Engineer: What surface of the target, the terminase small subunit from Haemophilus parahaemolyticus, does this nanobody cover? Numbering runs sequentially along each chain.

Target: MSEQGIRAQFAKAYAQKGIAKLALVEALGKERADKMNPHTLRARASELLNDYLTVVLIEQEKKAMRERGQPLPKYRRRTYRADLMAEKSQ

Starting nanobody: QVQLQESGGGLVQAGGSLRLSCAASERLDSFGAVGWFRQGPGKEREFAAAIIMIVNQPYYADSVKGRFTISRDNDKNTVYLQMNSLKPDDTAVYYCAAVSSDRSLRSMSPDNFDYWGQGTQVTVSS

A model of the two together, with the target as the first chain:
């Protein structure tokens, strides 16, 4: 799976679950995730949450979930890029 | 090999407007982000505006919000920066910059952009 494909799957799963590690496990697939050092897995999930190209996809999925009436989970931590998105020009 | 070519710079009086163009040698869809940086006299290159291509989401530096608008034309492989209400402090060389969609973009630092144009001078007089 390409880096862009992993990013897209992670963003969708994170918007739905609110837990970065679980979202990355879903994006990689259980077999690949089970072979990774747990510290490396957490670090990679954190890197994705700090990536503008990932955060925009998370917010897109959250918006789509709201539009289809799907409840959003409680997010354990805030992506630090979310404040920049709230200040976008209209 | 990716090439970015800026145009549209020039001399304008304070309060005036200019539109910069950045023509890319590849489809805009191949980029994760395309944007504009500027470097004023005696200053470091700083972020002005960018679009995250996949969702068409613009971002602006605080210093240009409300005055500058970034946009794109996919058919022409071109990104634009509409600059209104220009101030002398906006005087700078404006650079188009891009990052591939398969890369990470952790911040709007110049260090995170891989492709650069040669720059176009914008001078805002008194």
């Amino acid at each position: 799976m390409s880096e862009q494909g992993i990013r897209a799957q992670f963003a969708k799963a994170y918007a739905q679950k609110g837990i970065a590690k679980l979202a990355l496990v879903e994006a990689l697939g259980k077999e690949r995730a089970d072979k990774m050092n747990p510290h490396t897995l957490r670090a990679r999930a954190s890197e994705l949450l700090n990536d503008y190209l990932t955060v925009v996809l998370i917010e897109q999925e959250k918006k789509a979930m709201r539009e289809r009436g799907q409840p959003l989970p409680k997010y354990r931590r805030r992506t630090y890029r979310a404040d920049l998105m709230a200040e976008k020009s209209q | 090999q990716v090439q970015l070519q800026e145009s549209g710079g020039g001399l304008v009086q304070a309060g005036g407007s200019l539109r910069l163009s950045c023509a890319a040698s590849e489809r805009l869809d191949s980029f994760g982000a395309v944007g504009w940086f500027r470097q004023g006299p005696g200053k470091e290159r700083e972020f002005a505006a960018a679009i995250i291509m996949i969702v068409n989401q613009p971002y602006y530096a605080d210093s240009v919000k409300g005055r500058f608008t970034i946009s794109r034309d996919n058919d022409k492989n071109t990104v634009y920066l509409q600059m209104n209400s220009l101030k002398p402090d906006d005087t700078a060389v404006y650079y188009c910059a891009a990052v591939s969609s398969d890369r990470s973009l952790r911040s709007m630092s110049p260090d995170n952009f891989d492709y650069w144009g040669q720059g176009t001078q914008v001078t805002v007089s008194s």

Analyst: A mostly helical patch. CDR2 lies against target Y52, L53, V56, L57, Q60 and M85, while CDR3 packs on Y52 and L53 and makes backbone hydrogen bonds to R7, D51 and Y52. All structures and binding effects here are computed, not measured.

Engineer: In CDR3, S100 grazes target L53, R103's backbone bonds to target R7, and R106 brushes the area around target Y52. Does S100V+R103H+R106D improve affinity?

Analyst: No, predicted affinity drops sharply, and no reliable pose emerges. Losing two arginines and adding an aspartate may be unfavorable near the acidic target E47 and D51.

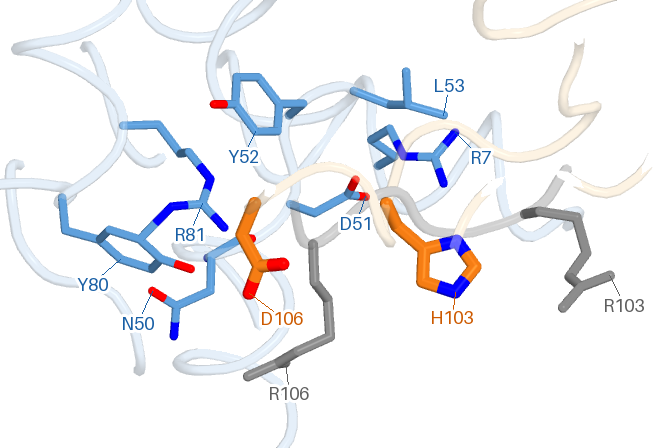
R106D and R103H overlaid on the earlier pose near target R7, D51 and Y52, with old side chains gray, new ones orange and target residues blue. In every panel, a dashed line is a polar contact in that particular model; the text follows the consensus of the predictions, so the two can differ.

Engineer: In CDR2, V55 rests on target V56 and Q60, and Y59 on target Y52, V56 and M85. CDR3's S107 skims target Y52 and R81. Is V55S+Y59L+S107I bad news?

Analyst: Yes, predicted binding suffers badly. The model cannot place the binder with confidence, perhaps because two side chains covering target V56 shrink together.

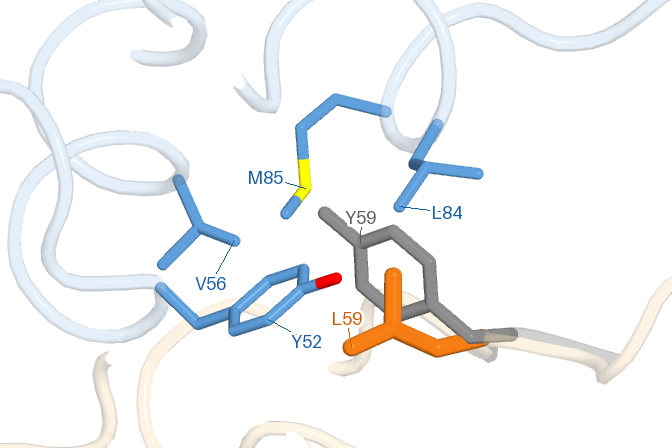
Y59L beside target Y52, V56, L84 and M85.

Engineer: I54 packs against target L57, its CDR2 neighbor N56 has no lasting contact, and S101's backbone bonds to target R7. Is binding better after I54V+N56S+S101T, or not?

Analyst: Better, the prediction says, so this becomes the baseline. V54 and T101 keep those contacts, S56 stays free, and Y59 loses its packing on target V56. The contacts don't explain the gain.

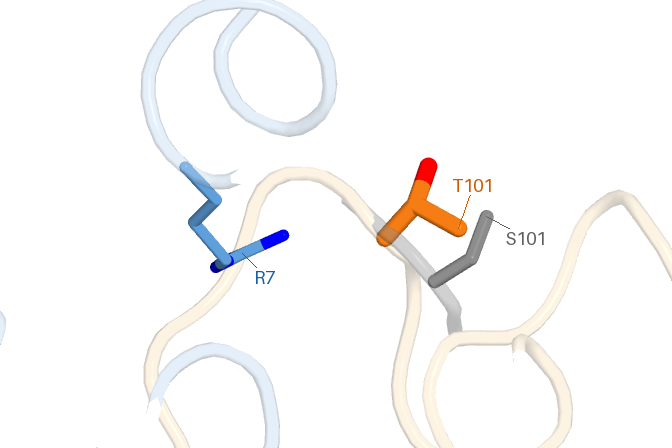
S101T beside target R7.

Engineer: R103 bonds to target R7, R106 lightly meets target N50, Y52 and R81, and S107 skims that same Y52. What does R103L+R106N+S107D do to binding?

Analyst: Decline. The predicted loss is large, with no dependable pose. CDR3 again becomes more negative, which may suit this surface poorly.

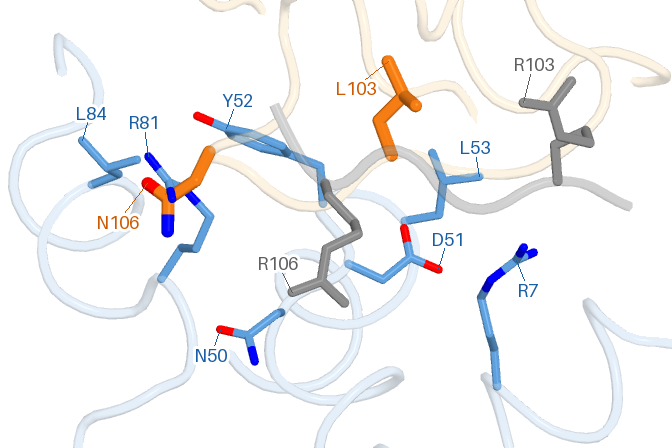
R103L and R106N overlaid on the earlier pose near target R7, N50, D51 and Y52.

Engineer: Take those two arginines along with S104, which grazes target D51. Does R103T+S104F+R106L hurt or help?

Analyst: It hurts predicted binding greatly, leaving the pose uncertain. No acid is added this time, so the lost arginines or a bulky ring beside target D51 could be responsible.

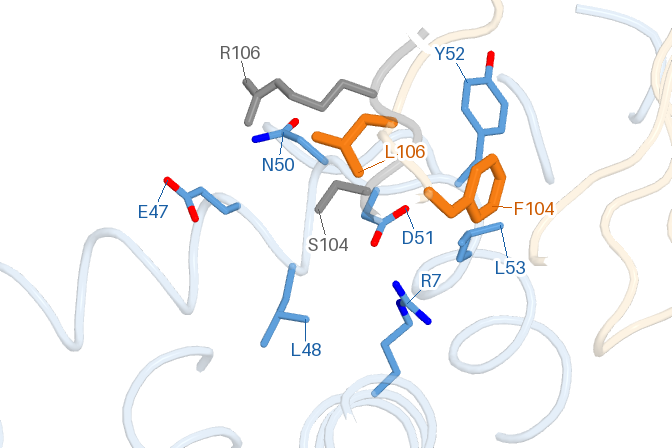
R106L and S104F overlaid on the earlier pose near target N50, D51 and Y52.

Engineer: L105 packs on target Y52 and L53, and its backbone bonds to target D51 and Y52. P58 brushes target K88, and R106 has its light contacts. Does P58A+L105Q+R106I improve affinity?

Analyst: No, computed affinity falls steeply, and no convincing complex forms. Polar glutamine is probably a poor substitute for leucine on that greasy patch, though the other replacements may contribute.

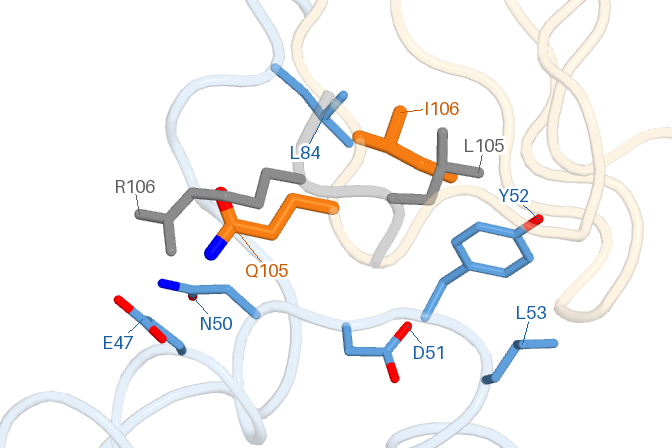
L105Q and R106I near target N50, D51, Y52 and L53.

Engineer: CDR1's A33 just reaches target L53, Y59 lies on target Y52 and M85, and R103 bonds to target R7. Is A33Y+Y59V+R103D bad news?

Analyst: Yes, predicted binding suffers heavily, with no trustworthy pose. Valine probably cannot span the surface the ring covers, but crowding at 33 or the charge reversal could also matter.

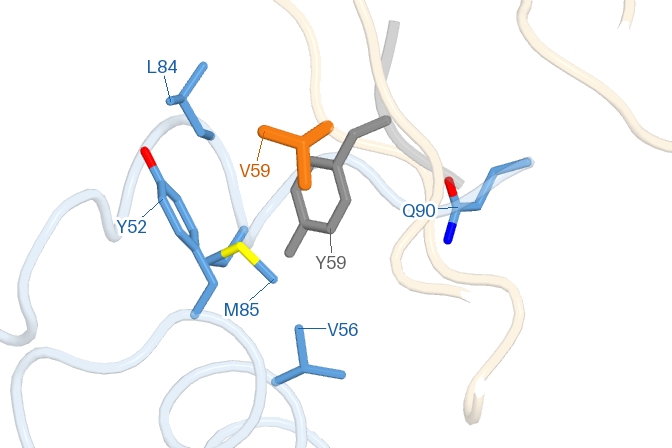
Y59V beside target Y52, V56, L84 and M85.

Engineer: V54 packs on target L57, R103 bonds to target R7, and S107 skims target Y52. Is binding better after V54A+R103S+S107R, or not?

Analyst: Not better; it is predicted to be about unchanged, and the baseline stays. A54 only grazes target L57, R107 still skims target Y52, and S103 keeps the bond, which needs only backbone. T101 gains packing on target Q4, R106 on target N50, and Y59 trades target M85 for V56. So arginine at 103 seems dispensable, at least when one appears at 107.

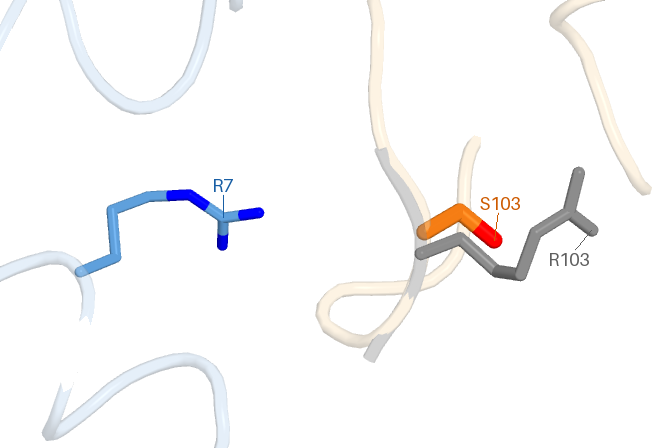
R103S beside target R7.

Engineer: G32 and A33 in CDR1 both sit at the edge of target L53. A verdict on G32P+A33V?

Analyst: Decline. It is a large one in the prediction, with no settled pose. Proline restricts the backbone and valine adds bulk, so the loop may no longer fit.

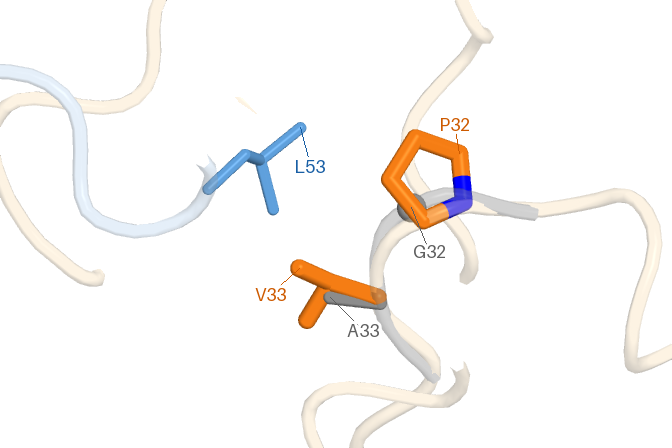
G32P and A33V overlaid on the earlier pose beside target L53.

Engineer: Neither V99 nor N112 in CDR3 keeps contact with the target. Does V99I+N112G hurt or help?

Analyst: It helps predicted binding and becomes the baseline. Neither new residue engages the target, but Y59 regains its packing on target V56. An indirect effect on loop shape is possible.

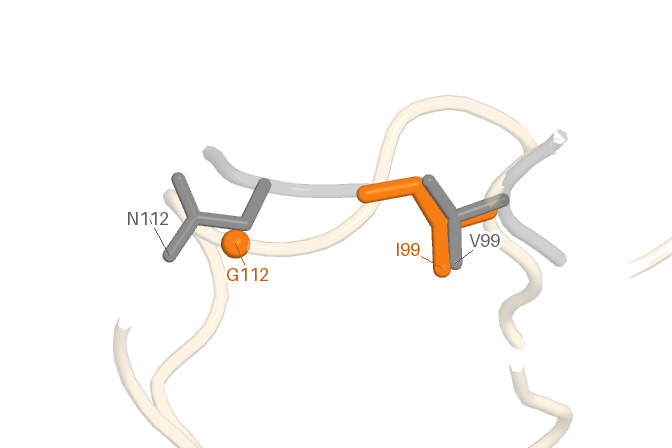
V99I and N112G, with no target residue close enough to draw.

Engineer: Binder I52 packs on target L53 and V56, S100 grazes target L53, and L105 grips the target's D51 to L53 stretch. Does I52Y+S100F+L105N improve affinity?

Analyst: No, predicted affinity drops a long way, and the binder finds no reliable placement. Two new rings may crowd target L53, while asparagine gives up leucine's hydrophobic contact.

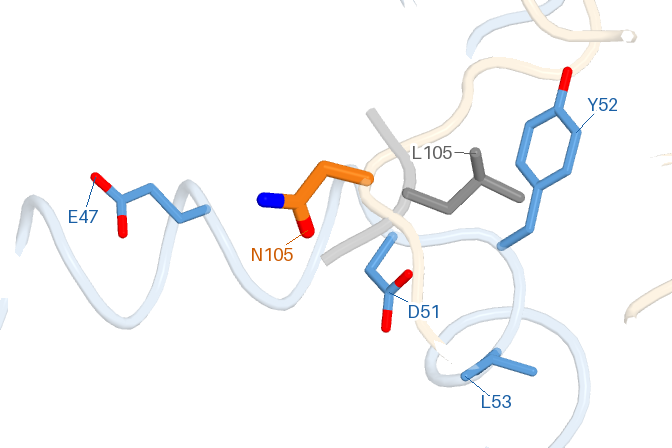
L105N beside target D51, Y52 and L53.

Engineer: Y59 now packs on target Y52, V56, L84 and M85. F31 in CDR1 and S109 in CDR3 have no stable contacts. Is F31L+Y59F+S109T bad news?

Analyst: No, good news: predicted binding rises, making this the baseline. F59 keeps target Y52, V56 and M85 and exchanges L84 for K88, while L31 and T109 stay off the target. A ring without the hydroxyl may suit this largely nonpolar site, though its contribution isn't isolated.

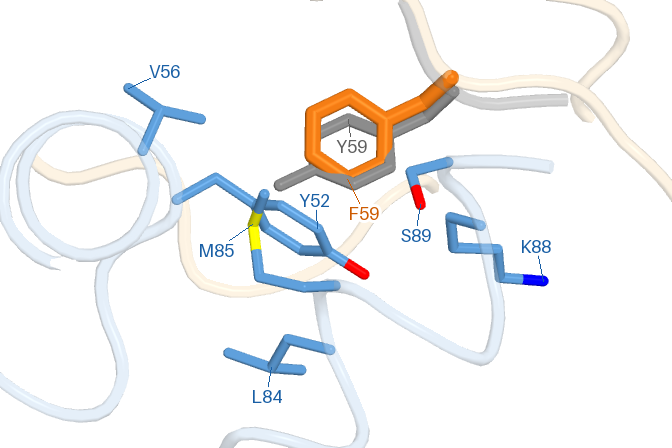
Y59F among target Y52, V56, L84, M85 and K88.

Engineer: F59 holds that site, D102 brushes target E3 and R7, and R106 brushes target N50 and Y52. Is binding better after F59S+D102H+R106Y, or not?

Analyst: Not. It's predicted to be much worse. Y106 packs on target N50 and D51, and V55 picks up target Q60, but S59 and H102 hold no contact. The gains apparently cannot offset losing the ring.

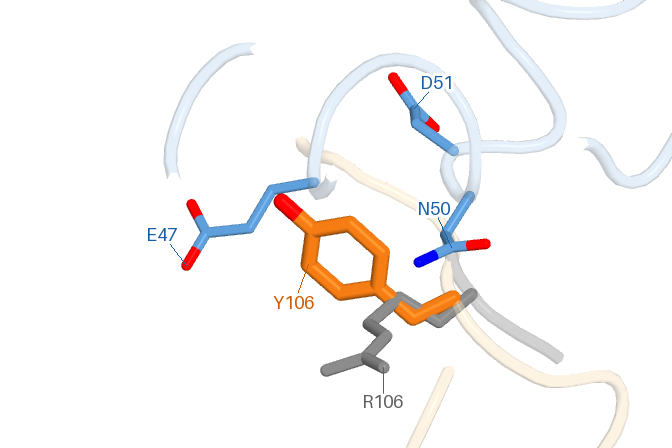
R106Y near target E47, N50 and D51.

Engineer: CDR2's Q57 lies on target V56 and M85, F59 covers its site, and L105 packs on target Y52 and L53. A verdict on Q57F+F59L+L105F?

Analyst: Decline. The computed drop is large. F105 preserves leucine's contacts, binder I52 gains target Y52, and R106's backbone bonds to target R81. However, F57 loses target M85, S104 loses target D51, and L59 disengages. Hydrophobicity alone seems insufficient at 59.

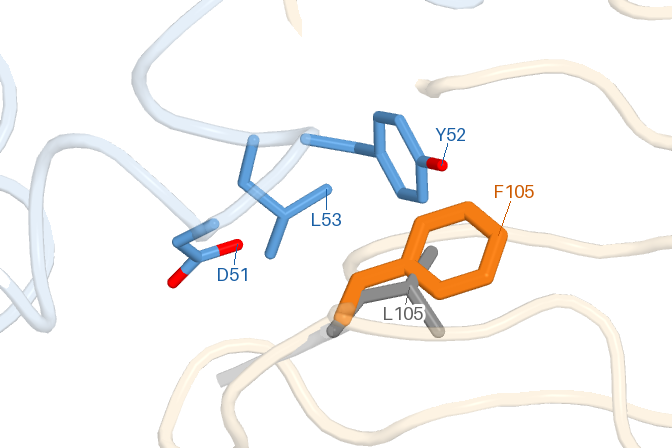
L105F beside target D51, Y52 and L53.

Engineer: G32 grazes target L53, F59 packs on target Y52, V56, M85 and K88, and T101's backbone bonds to target R7. Does G32Y+F59E+T101Y hurt or help?

Analyst: It hurts severely in the prediction, and no credible pose remains. Glutamate brings charge to a mostly nonpolar site, and either tyrosine may be too large.

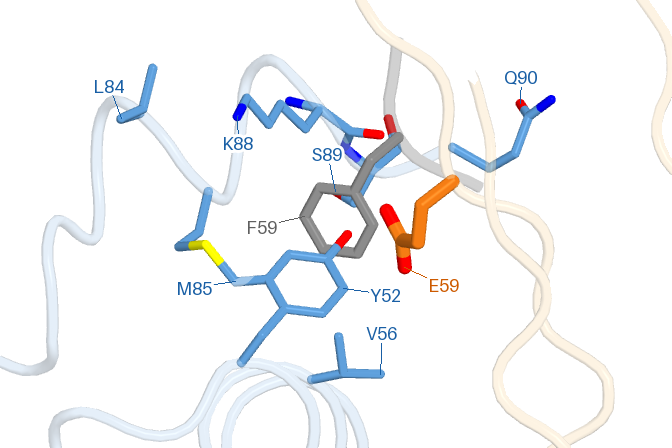
F59E near target Y52, V56, M85 and K88.

Engineer: With F59 on that same site, S104 packing on target D51 and S107 skimming target Y52, does F59T+S104N+S107Y improve affinity?

Analyst: No, predicted affinity drops markedly. N104 keeps target D51 and adds a hydrogen bond to target R7, while Y107 only brushes target Y52, Y80 and R81. T59 loses hold, and Q57 slips off target V56. The missing ring is again the likeliest cause.

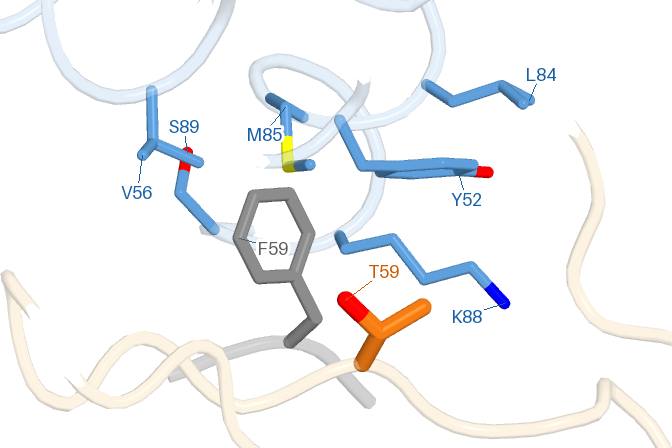
F59T near target Y52, V56, M85 and K88.

Engineer: Which design comes out best?

Analyst: The one carrying F31L+I54V+N56S+Y59F+V99I+S101T+S109T+N112G, predicted to bind far better than the start, with a confidently modelled interface: QVQLQESGGGLVQAGGSLRLSCAASERLDSLGAVGWFRQGPGKEREFAAAIIMVVSQPFYADSVKGRFTISRDNDKNTVYLQMNSLKPDDTAVYYCAAISTDRSLRSMTPDGFDYWGQGTQVTVSS

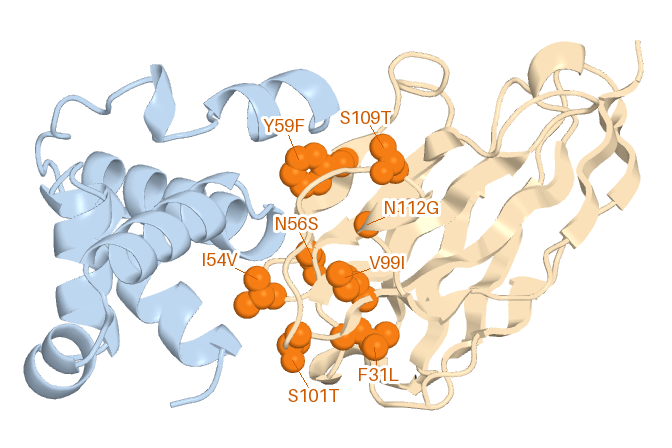
The whole final complex, target pale blue and binder pale orange, with side chains that differ from the start as orange spheres.

Engineer: What does this target want from a binder?

Analyst: The predictions favor hydrophobic cover over target Y52, L53, V56, L57 and M85. Binder position 59 appears to need an aromatic ring, with phenylalanine in the best design, supported by aliphatic I52, V54, V55 and L105, plus Q57 and M108. Backbone hydrogen bonds from 101, 103 and 105 secure CDR3, and the first two tolerate serine. Framework Y60 and K65 add bonds to the target backbone at K88 and E87.

The predictions also favor avoiding nonaromatic residues at 59, polar ones at 105, added bulk at 32 and 33, and loss of R106. Every mutant with such a change fares far worse, but each carries several replacements, so these preferences remain inferences.